Researcher: The target is a WYL domain-containing protein from Sphingomonadales, possibly just one domain of it: EDLTTIQSAILASHCVDFDYQPDWADEPSWRRVVPHGLIHGPITYLVGKMPDRDDPPFTFRLDRMSNVRDSGIVGCPPEDWDLDTWMARSFGIWHEAGHEIVLRVLAPAVDRARAWRFHPHQQFEEDGDELIVRFQSGGLFELANHLFGWAGELVIEGPDALKDIMEKRIAAAQTMLRPDLS

The starting design is a 66-residue minibinder: NKEEREKILRRMKKLLKKAEELTKKLEKLKKNGDKGSFEEFVALHTDLSDAKQEFRDLLEEYREAQ

This is the structural model for those sequences.
Amino acid sequence: EDLTTIQSAILASHCVDFDYQPDWADEPSWRRVVPHGLIHGPITYLVGKMPDRDDPPFTFRLDRMSNVRDSGIVGCPPEDWDLDTWMARSFGIWHEAGHEIVLRVLAPAVDRARAWRFHPHQQFEEDGDELIVRFQSGGLFELANHLFGWAGELVIEGPDALKDIMEKRIAAAQTMLRPDLS
Amino acid sequence: NKEEREKILRRMKKLLKKAEELTKKLEKLKKNGDKGSFEEFVALHTDLSDAKQEFRDLLEEYREAQ
């Protein structure tokens, strides 16, 4: 599968090759991309830089790719690359580095949450039999995807932007349960 | 030659129109900031980036067709 191929290339520090065709293009065109990260959601995007051009990194939709392969050619982002910072710069109003995230972990899940890494710089605060987890993060869509697996085990106390994203994901997920025409 | 250059110009004009449409959609989404979705913003931004990349490629082809 294309996603698996890209993930393997990322782990190997290799460029990824693919044919790419936006909806408006008459023909696909070949691309070689140094992967810089993935944006996960209903559509997955590869963030990457074409190594033979002086352009900044671009986003590429996986569903517009074909003939995806690991090129075997070494390519990795700069050592100071940070996807969250780049996304904040690129998408400003929606994805900002440094949102304060506040999660309240419910009592049954506290031991698991203490062993978990939501973020490298997370901090814990005890509040009765519950646990408050705080950290700074700009990757709210990725975080919401991750937190969806913690449903029923924690409450998102902030920021409001993360709550809004989660509400939209919940609404979309509910359409999977509609009992129509069966 | 002249026929090639005209084909490239027609493609470039189509891309400019597409880019203008995408820019307008992005501007509307920004005005509705707390009501839009990040997923829609990323999708529109990616489409606009794709159009800009193709326009640059066509411009180089146009210059080389001389």
């Amino acid at each position: 599968e294309d996603l698996t191929t890209i993930q393997s290339a990322i782990l190997a520090s290799h460029c990824v090759d693919f044919d790419y065709q936006p909806d408006w293009a008459d023909e696909p065109s070949w691309r070689r991309v140094v992967p810089h990260g993935l944006i996960h959601g209903p559509i997955t995007y590869l963030v990457g830089k074409m190594p033979d051009r002086d352009d900044p990194p671009f986003t590429f939709r996986l569903d517009r790719m074909s003939n995806v392969r690991d090129s075997g050619i070494v390519g990795c982002p700069p050592e100071d690359w940070d996807l969250d910072t780049w996304m904040a710069r690129s998408f400003g109003i929606w994805h900002e580095a440094g949102h304060e995230i506040v999660l309240r972990v419910l009592a049954p899940a506290v031991d698991r949450a203490r062993a978990w890494r939501f973020h490298p710089h997370q901090q814990f605060e005890e509040d009765g039999d519950e646990l408050i987890v705080r950290f700074q993060s700009g990757g709210l869509f990725e975080l919401a995807n991750h937190l969806f697996g913690w449903a029923g085990e924690l409450v998102i106390e902030g920021p409001d932007a993360l709550k809004d994203i989660m509400e939209k994901r919940i609404a979309a997920a509910q359409t999977m349960l509609r009992p129509d025409l069966s | 030659n002249k026929e090639e250059r005209e084909k490239i110009l027609r493609r470039m004009k189509k891309l400019l129109k597409k880019a203008e449409e995408l820019t307008k959609k992005l501007e509307k989404l920004k005005k509705n900031g707390d009501k839009g979705s990040f997923e829609e913003f990323v999708a529109l931004h990616t489409d606009l980036s794709d159009a800009k990349q193709e326009f640059r490629d066509l411009l180089e082809e146009y210059r080389e067709a001389q």

How does it sit on the target?

Modeller: The structures and outcomes here all come from computational predictions of the interface, not from measurements. The binder's second helix makes most of the contact. At one end, its Phe38, Phe41 and Val42 meet a largely aromatic patch formed by target Tyr45, Met87, Phe91, Ile93 and Trp94. In the middle, binder Thr46 hydrogen-bonds to target Thr59, while binder Asp47 and Asp50 pair with target Arg64. Further along, binder Arg56 and Asp57 form salt bridges to a charged loop. Trp24, on another target loop, touches both binder helices.

Researcher: Is the K18F/L29F/F41M/S49T variant a stronger or weaker binder than the starting design?

Modeller: Neither, it is predicted to be about on par. Binder Phe29 gains contact with target Trp94, while the other swapped positions keep their partners. Binder Asp50 trades its bonds to target Tyr20 and Arg64 for a salt bridge to Arg31. The starting design remains the parent sequence, the best so far on which each variant is built.

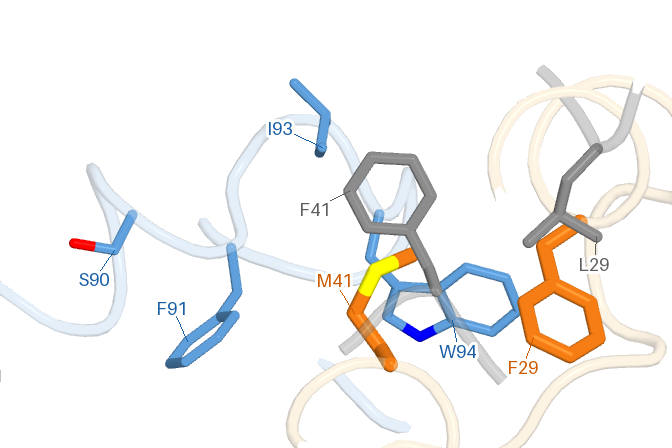
F41M and L29F near target Phe91, Ile93 and Trp94, with old side chains gray, new ones orange and target residues blue. In every panel, a dashed line is a polar contact in that particular model; some don't hold up in repeat predictions, and the text doesn't count them.

Researcher: Is binding preserved, improved or reduced following H45N?

Modeller: Improved, in the prediction. The smaller asparagine rests against target Phe91 just as histidine does, so that contact doesn't explain the gain. Elsewhere, binder Leu29 reaches target Trp94 and binder Glu54 reaches target Ala25, which may reflect a closer fit. H45N joins the parent sequence.

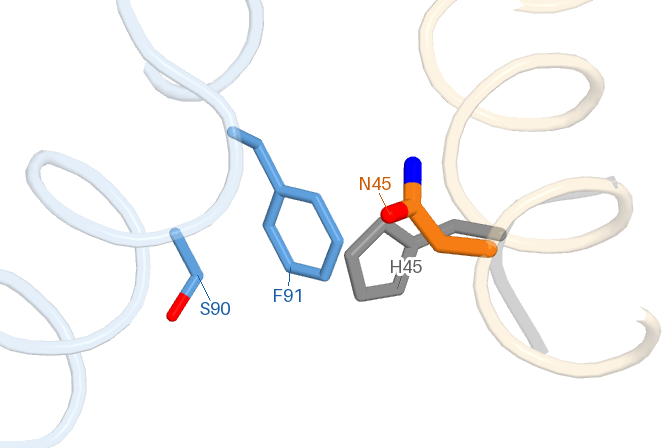
H45N beside target Ser90 and Phe91.

Researcher: Tell me whether the E54F variant gains or loses affinity.

Modeller: It gains predicted affinity. Binder Glu54 hydrogen-bonds to target Trp24 and touches Ala25. Phenylalanine gives up that bond but lies against target Tyr20, Pro22, Trp24, Ala25 and Ser29. The rings in and around this loop probably favor a nonpolar neighbor over a charged one. E54F is carried forward.

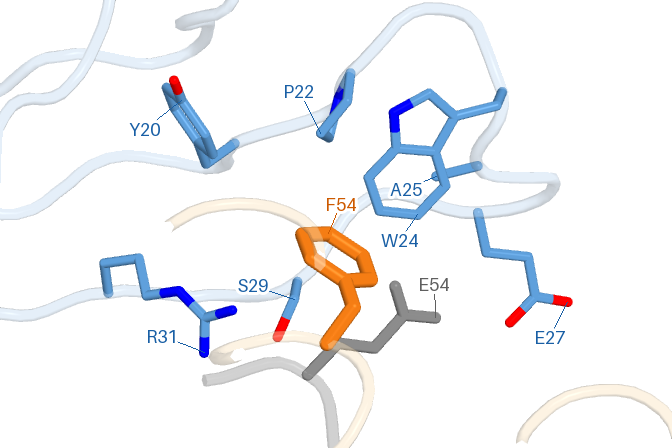
E54F among target Tyr20, Pro22, Trp24, Ala25 and Ser29.

Researcher: Is L15A/F41W/V42G/A43P expected to keep, gain or lose binding?

Modeller: Likely to lose binding, by a wide margin. In the parent sequence, binder Leu15 touches target Trp24, binder Val42 sits against target Tyr45 and Phe91, and the other two positions only graze the target. The variant cannot be placed reliably, so its contacts are unknown. Adjacent glycine and proline could destabilize the second helix, but no single swap can be blamed, and none is kept.

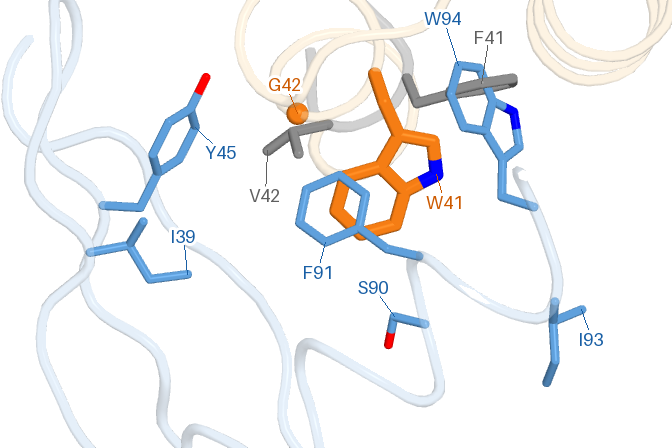
F41W and V42G with target Tyr45, Phe91, Ile93 and Trp94.

Researcher: Quick check on E20K/V42L/A43E/S49N: gain, loss or wash?

Modeller: A predicted gain. Binder Leu42, longer than valine, keeps target Tyr45 and reaches Ile39 in place of Phe91. Binder Glu43 only brushes target Ile43 and Tyr45, binder Asn49 keeps serine's contact with target Phe58, and position 20 stays off the interface. Binder Gln53 also gains hydrogen bonds to target Arg53 and Asp55. Leucine may fill the hydrophobic space better, but the credit belongs to the set, and all four enter the parent sequence.

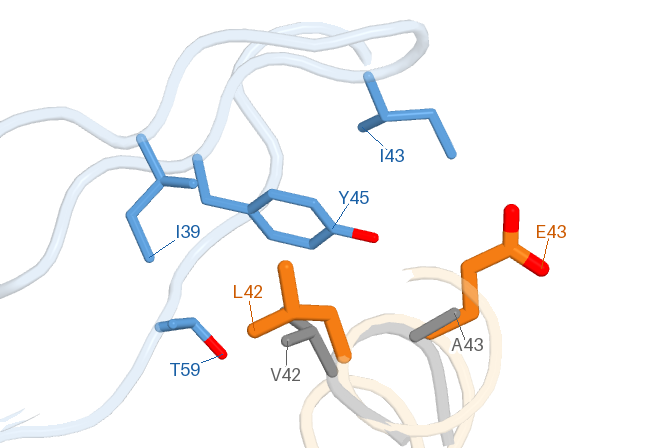
V42L and A43E near target Ile39, Ile43 and Tyr45, with the old binder laid onto the new pose.

Researcher: Is R56G a favorable change for binding?

Modeller: No, it is predicted to be unfavorable. Binder Arg56 forms salt bridges with target Asp54 and Asp55, despite lying against the like-charged Arg53. Glycine loses all of this, and binder Gln53 loses its hydrogen bonds to the same loop. The arginine seems to support a wider polar network, and glycine may also loosen the helix. Arg56 stays.

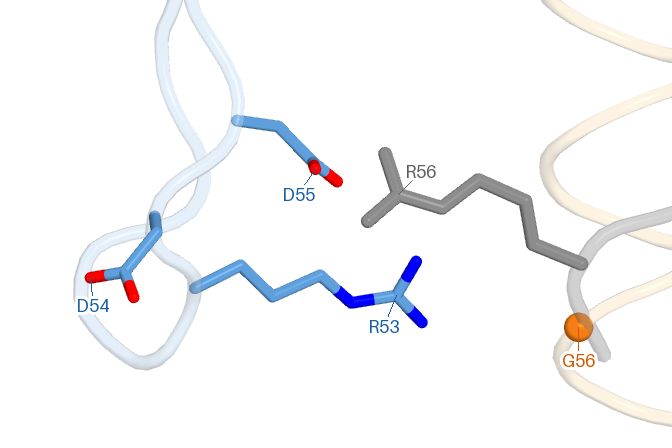
R56G facing target Arg53, Asp54 and Asp55.

Researcher: Is T46V a stronger or weaker binder than the parent sequence?

Modeller: Much weaker, as modelled. Valine is close to threonine in size and still fits against target Tyr45, Thr59 and Arg61, but it has no hydroxyl to bond with Thr59. Some contacts with target Phe58 and Arg53 go too. That suggests the hydrogen bond helps position the helix, and the binder keeps Thr46.

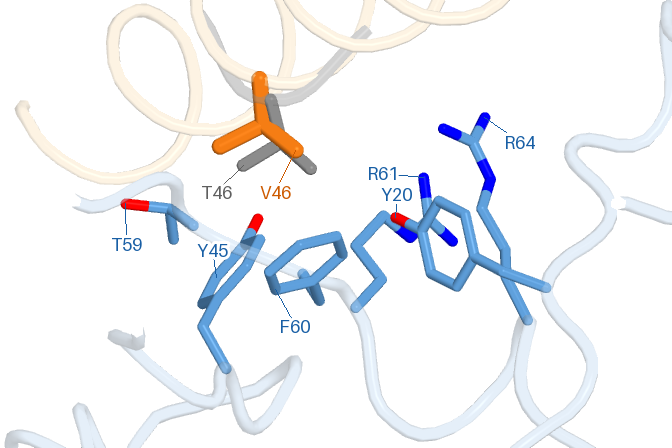
T46V against target Tyr45, Thr59 and Arg61.

Researcher: Is binding preserved, improved or reduced following E40S?

Modeller: Preserved, by the prediction. Binder Glu40 has no lasting partner, whereas Ser40 and nearby Ser37 both hydrogen-bond to target Glu142. These extra bonds bring no clear benefit, so the parent sequence stands.

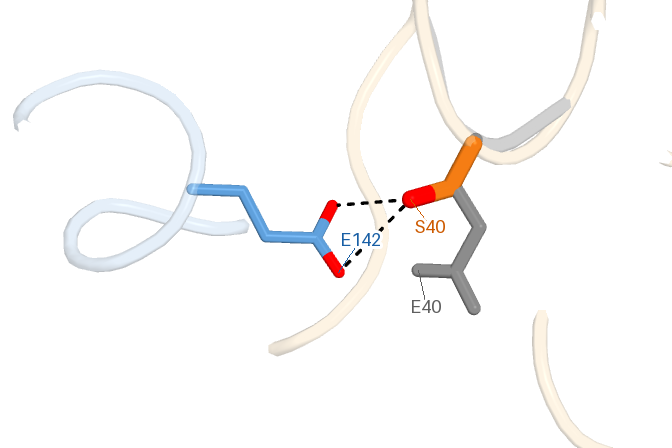
E40S near target Glu142, with the old binder laid onto the new pose.

Researcher: Tell me whether N45Q gains or loses affinity.

Modeller: Neither; computed affinity is about unchanged. In the current parent sequence, Asn45 no longer holds a consistent contact with the target, and the longer glutamine finds none either. Asn45 stays.

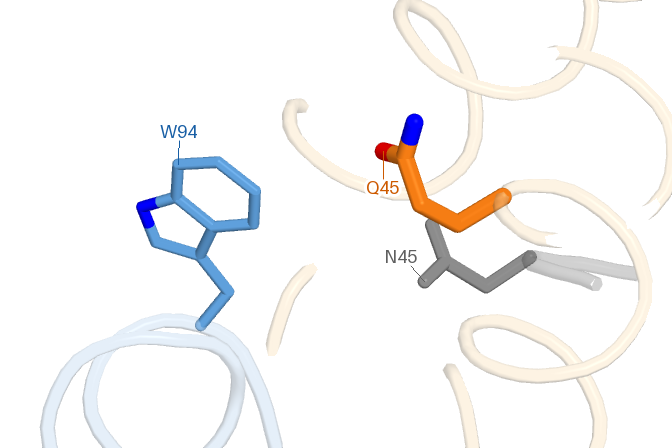
N45Q shown with target Trp94.

Researcher: Is F38L expected to keep, gain or lose binding?

Modeller: Likely to keep it. Binder Phe38 lies against target Met87 and Phe91, while leucine keeps Phe91 and exchanges Met87 for Phe141. An aromatic ring appears optional at this binder position. The swap is not adopted.

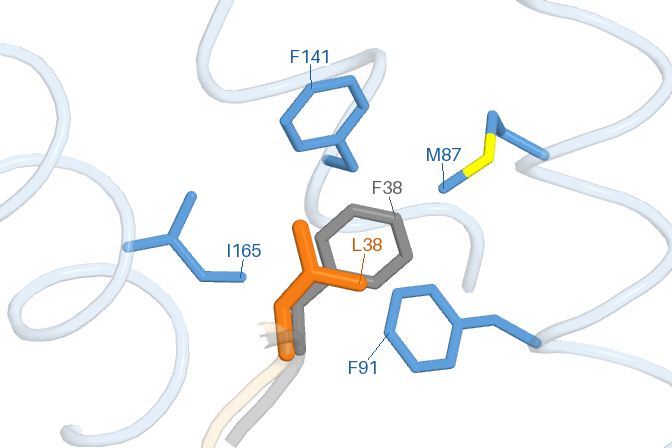
F38L near target Met87, Phe91 and Phe141, with the old binder laid onto the new pose.

Researcher: And F41M: gain, loss or wash?

Modeller: A predicted wash. Methionine retains phenylalanine's contact with target Trp94 and adds Phe91. A flexible nonpolar chain seems to serve about as well as a ring, and the parent sequence keeps Phe41.

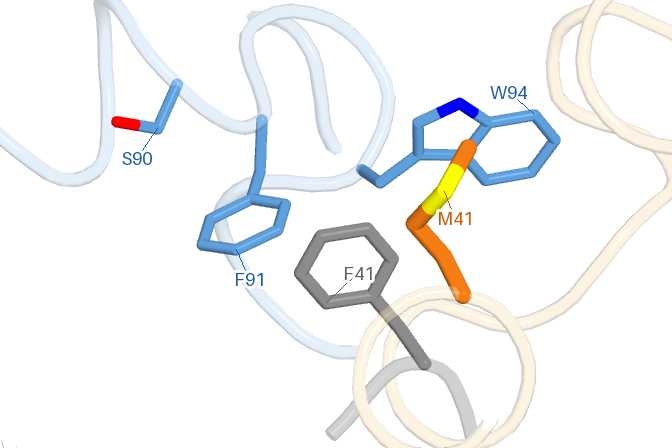
F41M beside target Ser90, Phe91 and Trp94.

Researcher: Is E43D a favorable change?

Modeller: Neutral, as computed. Binder Glu43 skims target Ile43 and Tyr45, whereas the shorter aspartate forms a salt bridge with target Arg61. Binder Phe41 meanwhile loses target Trp94, which might offset any benefit. Glu43 stays.

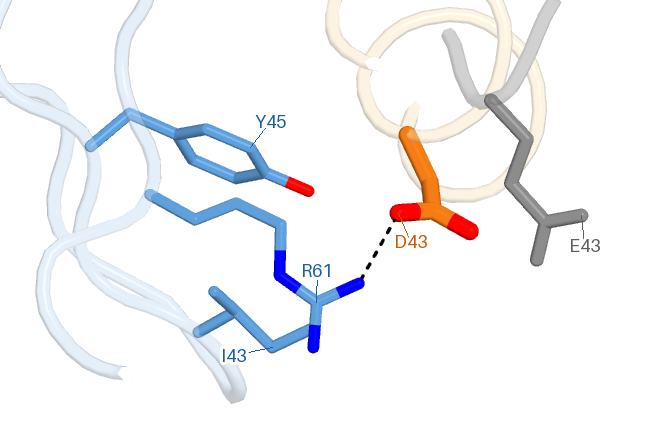
E43D near target Ile43, Tyr45 and Arg61.

Researcher: Is F38V a stronger or weaker binder than the parent sequence?

Modeller: Neither, it is modelled as about level. Valine lets go of target Met87 but still touches Phe91. As with leucine, a smaller hydrophobic group appears sufficient. The parent sequence is unchanged.

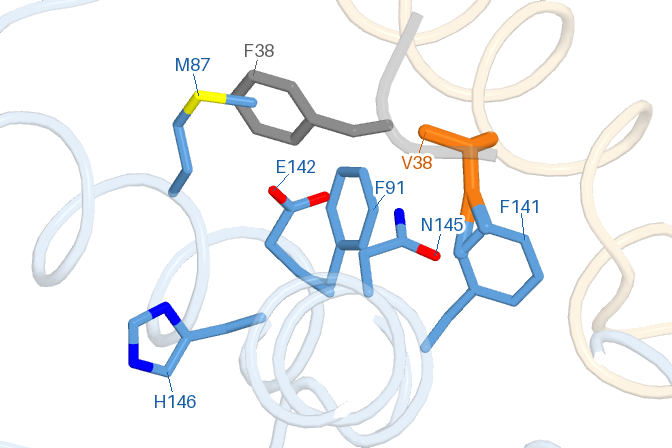
F38V with target Met87, Phe91 and Phe141.

Researcher: Is binding preserved, improved or reduced following L29H?

Modeller: Predicted binding is preserved. Leu29, on the binder's first helix, makes no persistent target contact, and histidine only grazes target Phe91. The position is probably too peripheral to matter much, and leucine stays.

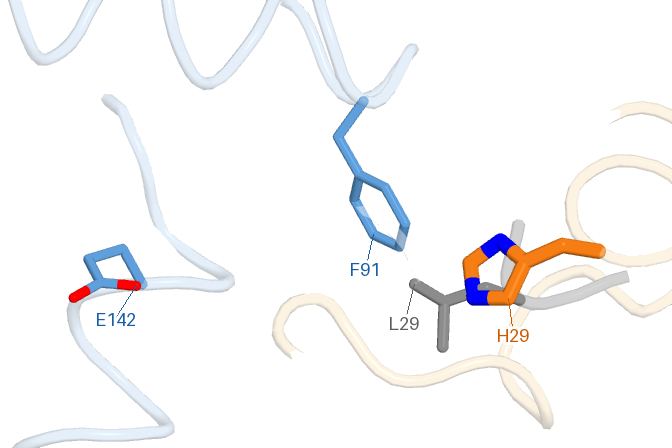
L29H near target Phe91 and Glu142.

Researcher: Tell me whether Q53W gains or loses affinity.

Modeller: It loses predicted affinity. Binder Gln53 hydrogen-bonds to target Arg53 and Asp55 and leans on Phe58. Tryptophan touches all of these plus Met50, but without the hydrogen bonds, and the salt bridge to target Arg53 shifts from binder Asp57 to Glu60. Added bulk apparently cannot replace polar pairing at this loop, so Gln53 stays.

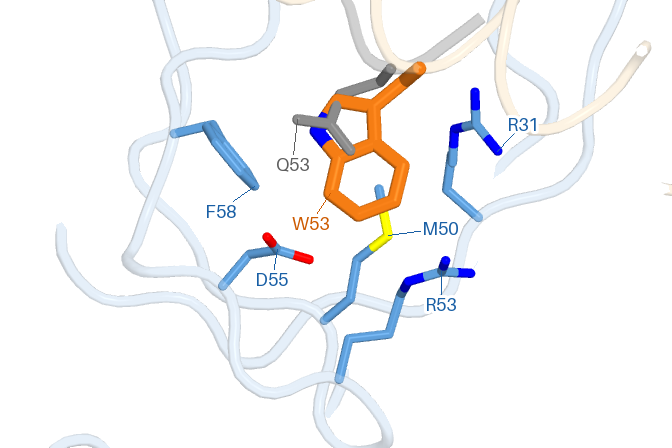
Q53W among target Met50, Arg53, Asp55 and Phe58.

Researcher: Is F54I expected to keep, gain or lose binding?

Modeller: Likely to keep it. Isoleucine holds target Pro22 and Trp24 while giving up Tyr20, Ala25 and Ser29. This suggests that phenylalanine's advantage over glutamate comes from nonpolar contact with the loop more than from the ring itself. The parent sequence retains Phe54.

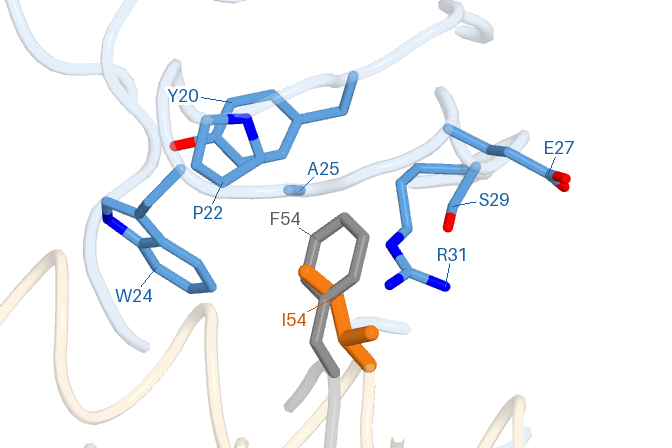
F54I among target Tyr20, Pro22, Trp24, Ala25 and Ser29.

Researcher: Quick check on A51K: gain, loss or wash?

Modeller: A large predicted loss. Alanine and lysine both touch target Trp24, but in the variant binder Lys18 loses that ring, and binder Gln53 loses a backbone hydrogen bond with target Arg53. A long, charged side chain may crowd the space where Trp24 meets both helices. Ala51 stays.

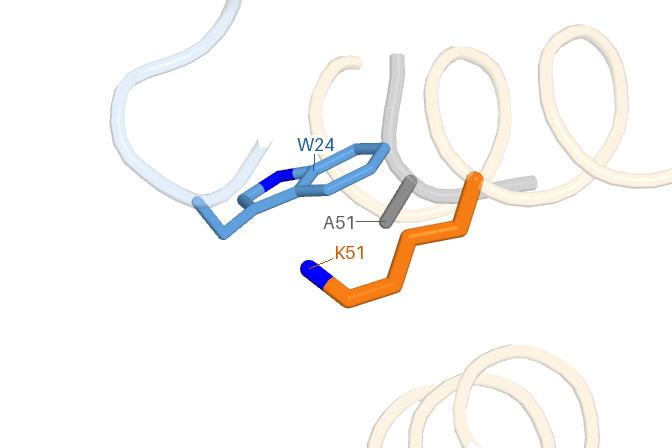
A51K beside target Trp24.

Researcher: Is F38N/D47Y/D50N/D57N a favorable change?

Modeller: No, it is predicted to be strongly unfavorable. In the parent sequence, Asp47 and Asp50 pair with target Arg64, binder Asp57 pairs with target Arg31 and Arg53, and binder Phe38 covers target Met87 and Phe91. The variant has no dependable placement from which to read contacts. Removing the acids opposite those arginines is a plausible cause, though the swaps cannot be judged separately. None is kept.

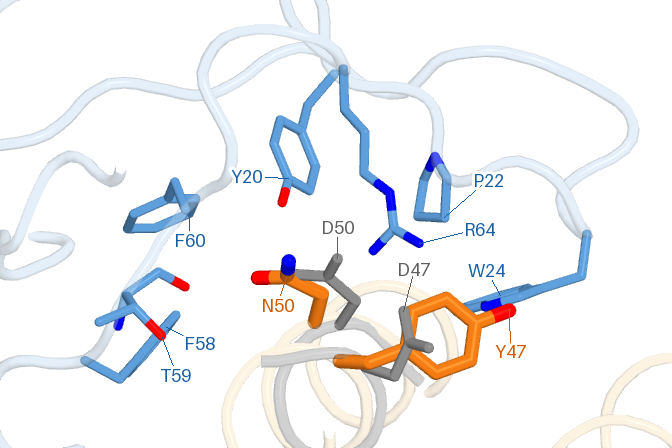
D50N and D47Y near target Tyr20, Trp24 and Arg64, with the variant laid onto the earlier design's pose.

Researcher: Which design is best overall?

Modeller: The one carrying E20K/V42L/A43E/H45N/S49N/E54F, which has a confidently modelled interface and is predicted to bind far better than the start: NKEEREKILRRMKKLLKKAKELTKKLEKLKKNGDKGSFEEFLELNTDLNDAKQFFRDLLEEYREAQ

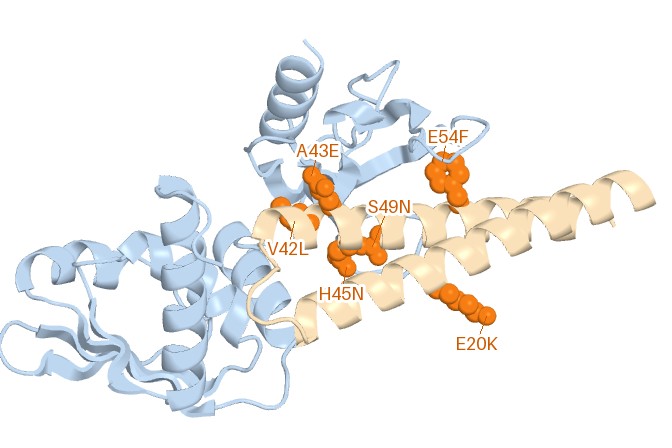
The whole final complex, with the target pale blue, the binder pale orange and side chains that differ from the start as orange spheres.

Researcher: What does this target want from a binder?

Modeller: The predictions favor a helix that combines specific polar bonds with nonpolar packing. Binder Thr46 supplies a hydroxyl for target Thr59, and binder Gln53 and Arg56 engage the target loop from Arg53 to Asp55. Acids at binder positions 47, 50 and 57 complement target Arg64, Arg31 and Arg53, though the evidence for them comes only from a combined variant.

Around target Pro22 and Trp24, the predictions favor a hydrophobic residue at binder position 54, either phenylalanine or isoleucine, and a small alanine at 51. They prefer asparagine to histidine at binder position 45, with glutamine about as good as asparagine. Binder Leu42 fits against target Ile39 and Tyr45 as part of a favorable set, while binder positions 38 and 41 tolerate some other nonpolar side chains.

They disfavor removing the hydroxyl at binder position 46, lysine at 51, tryptophan at 53 and glycine at 56, and probably also neutralizing those acids or putting glycine and proline within the contacting helix.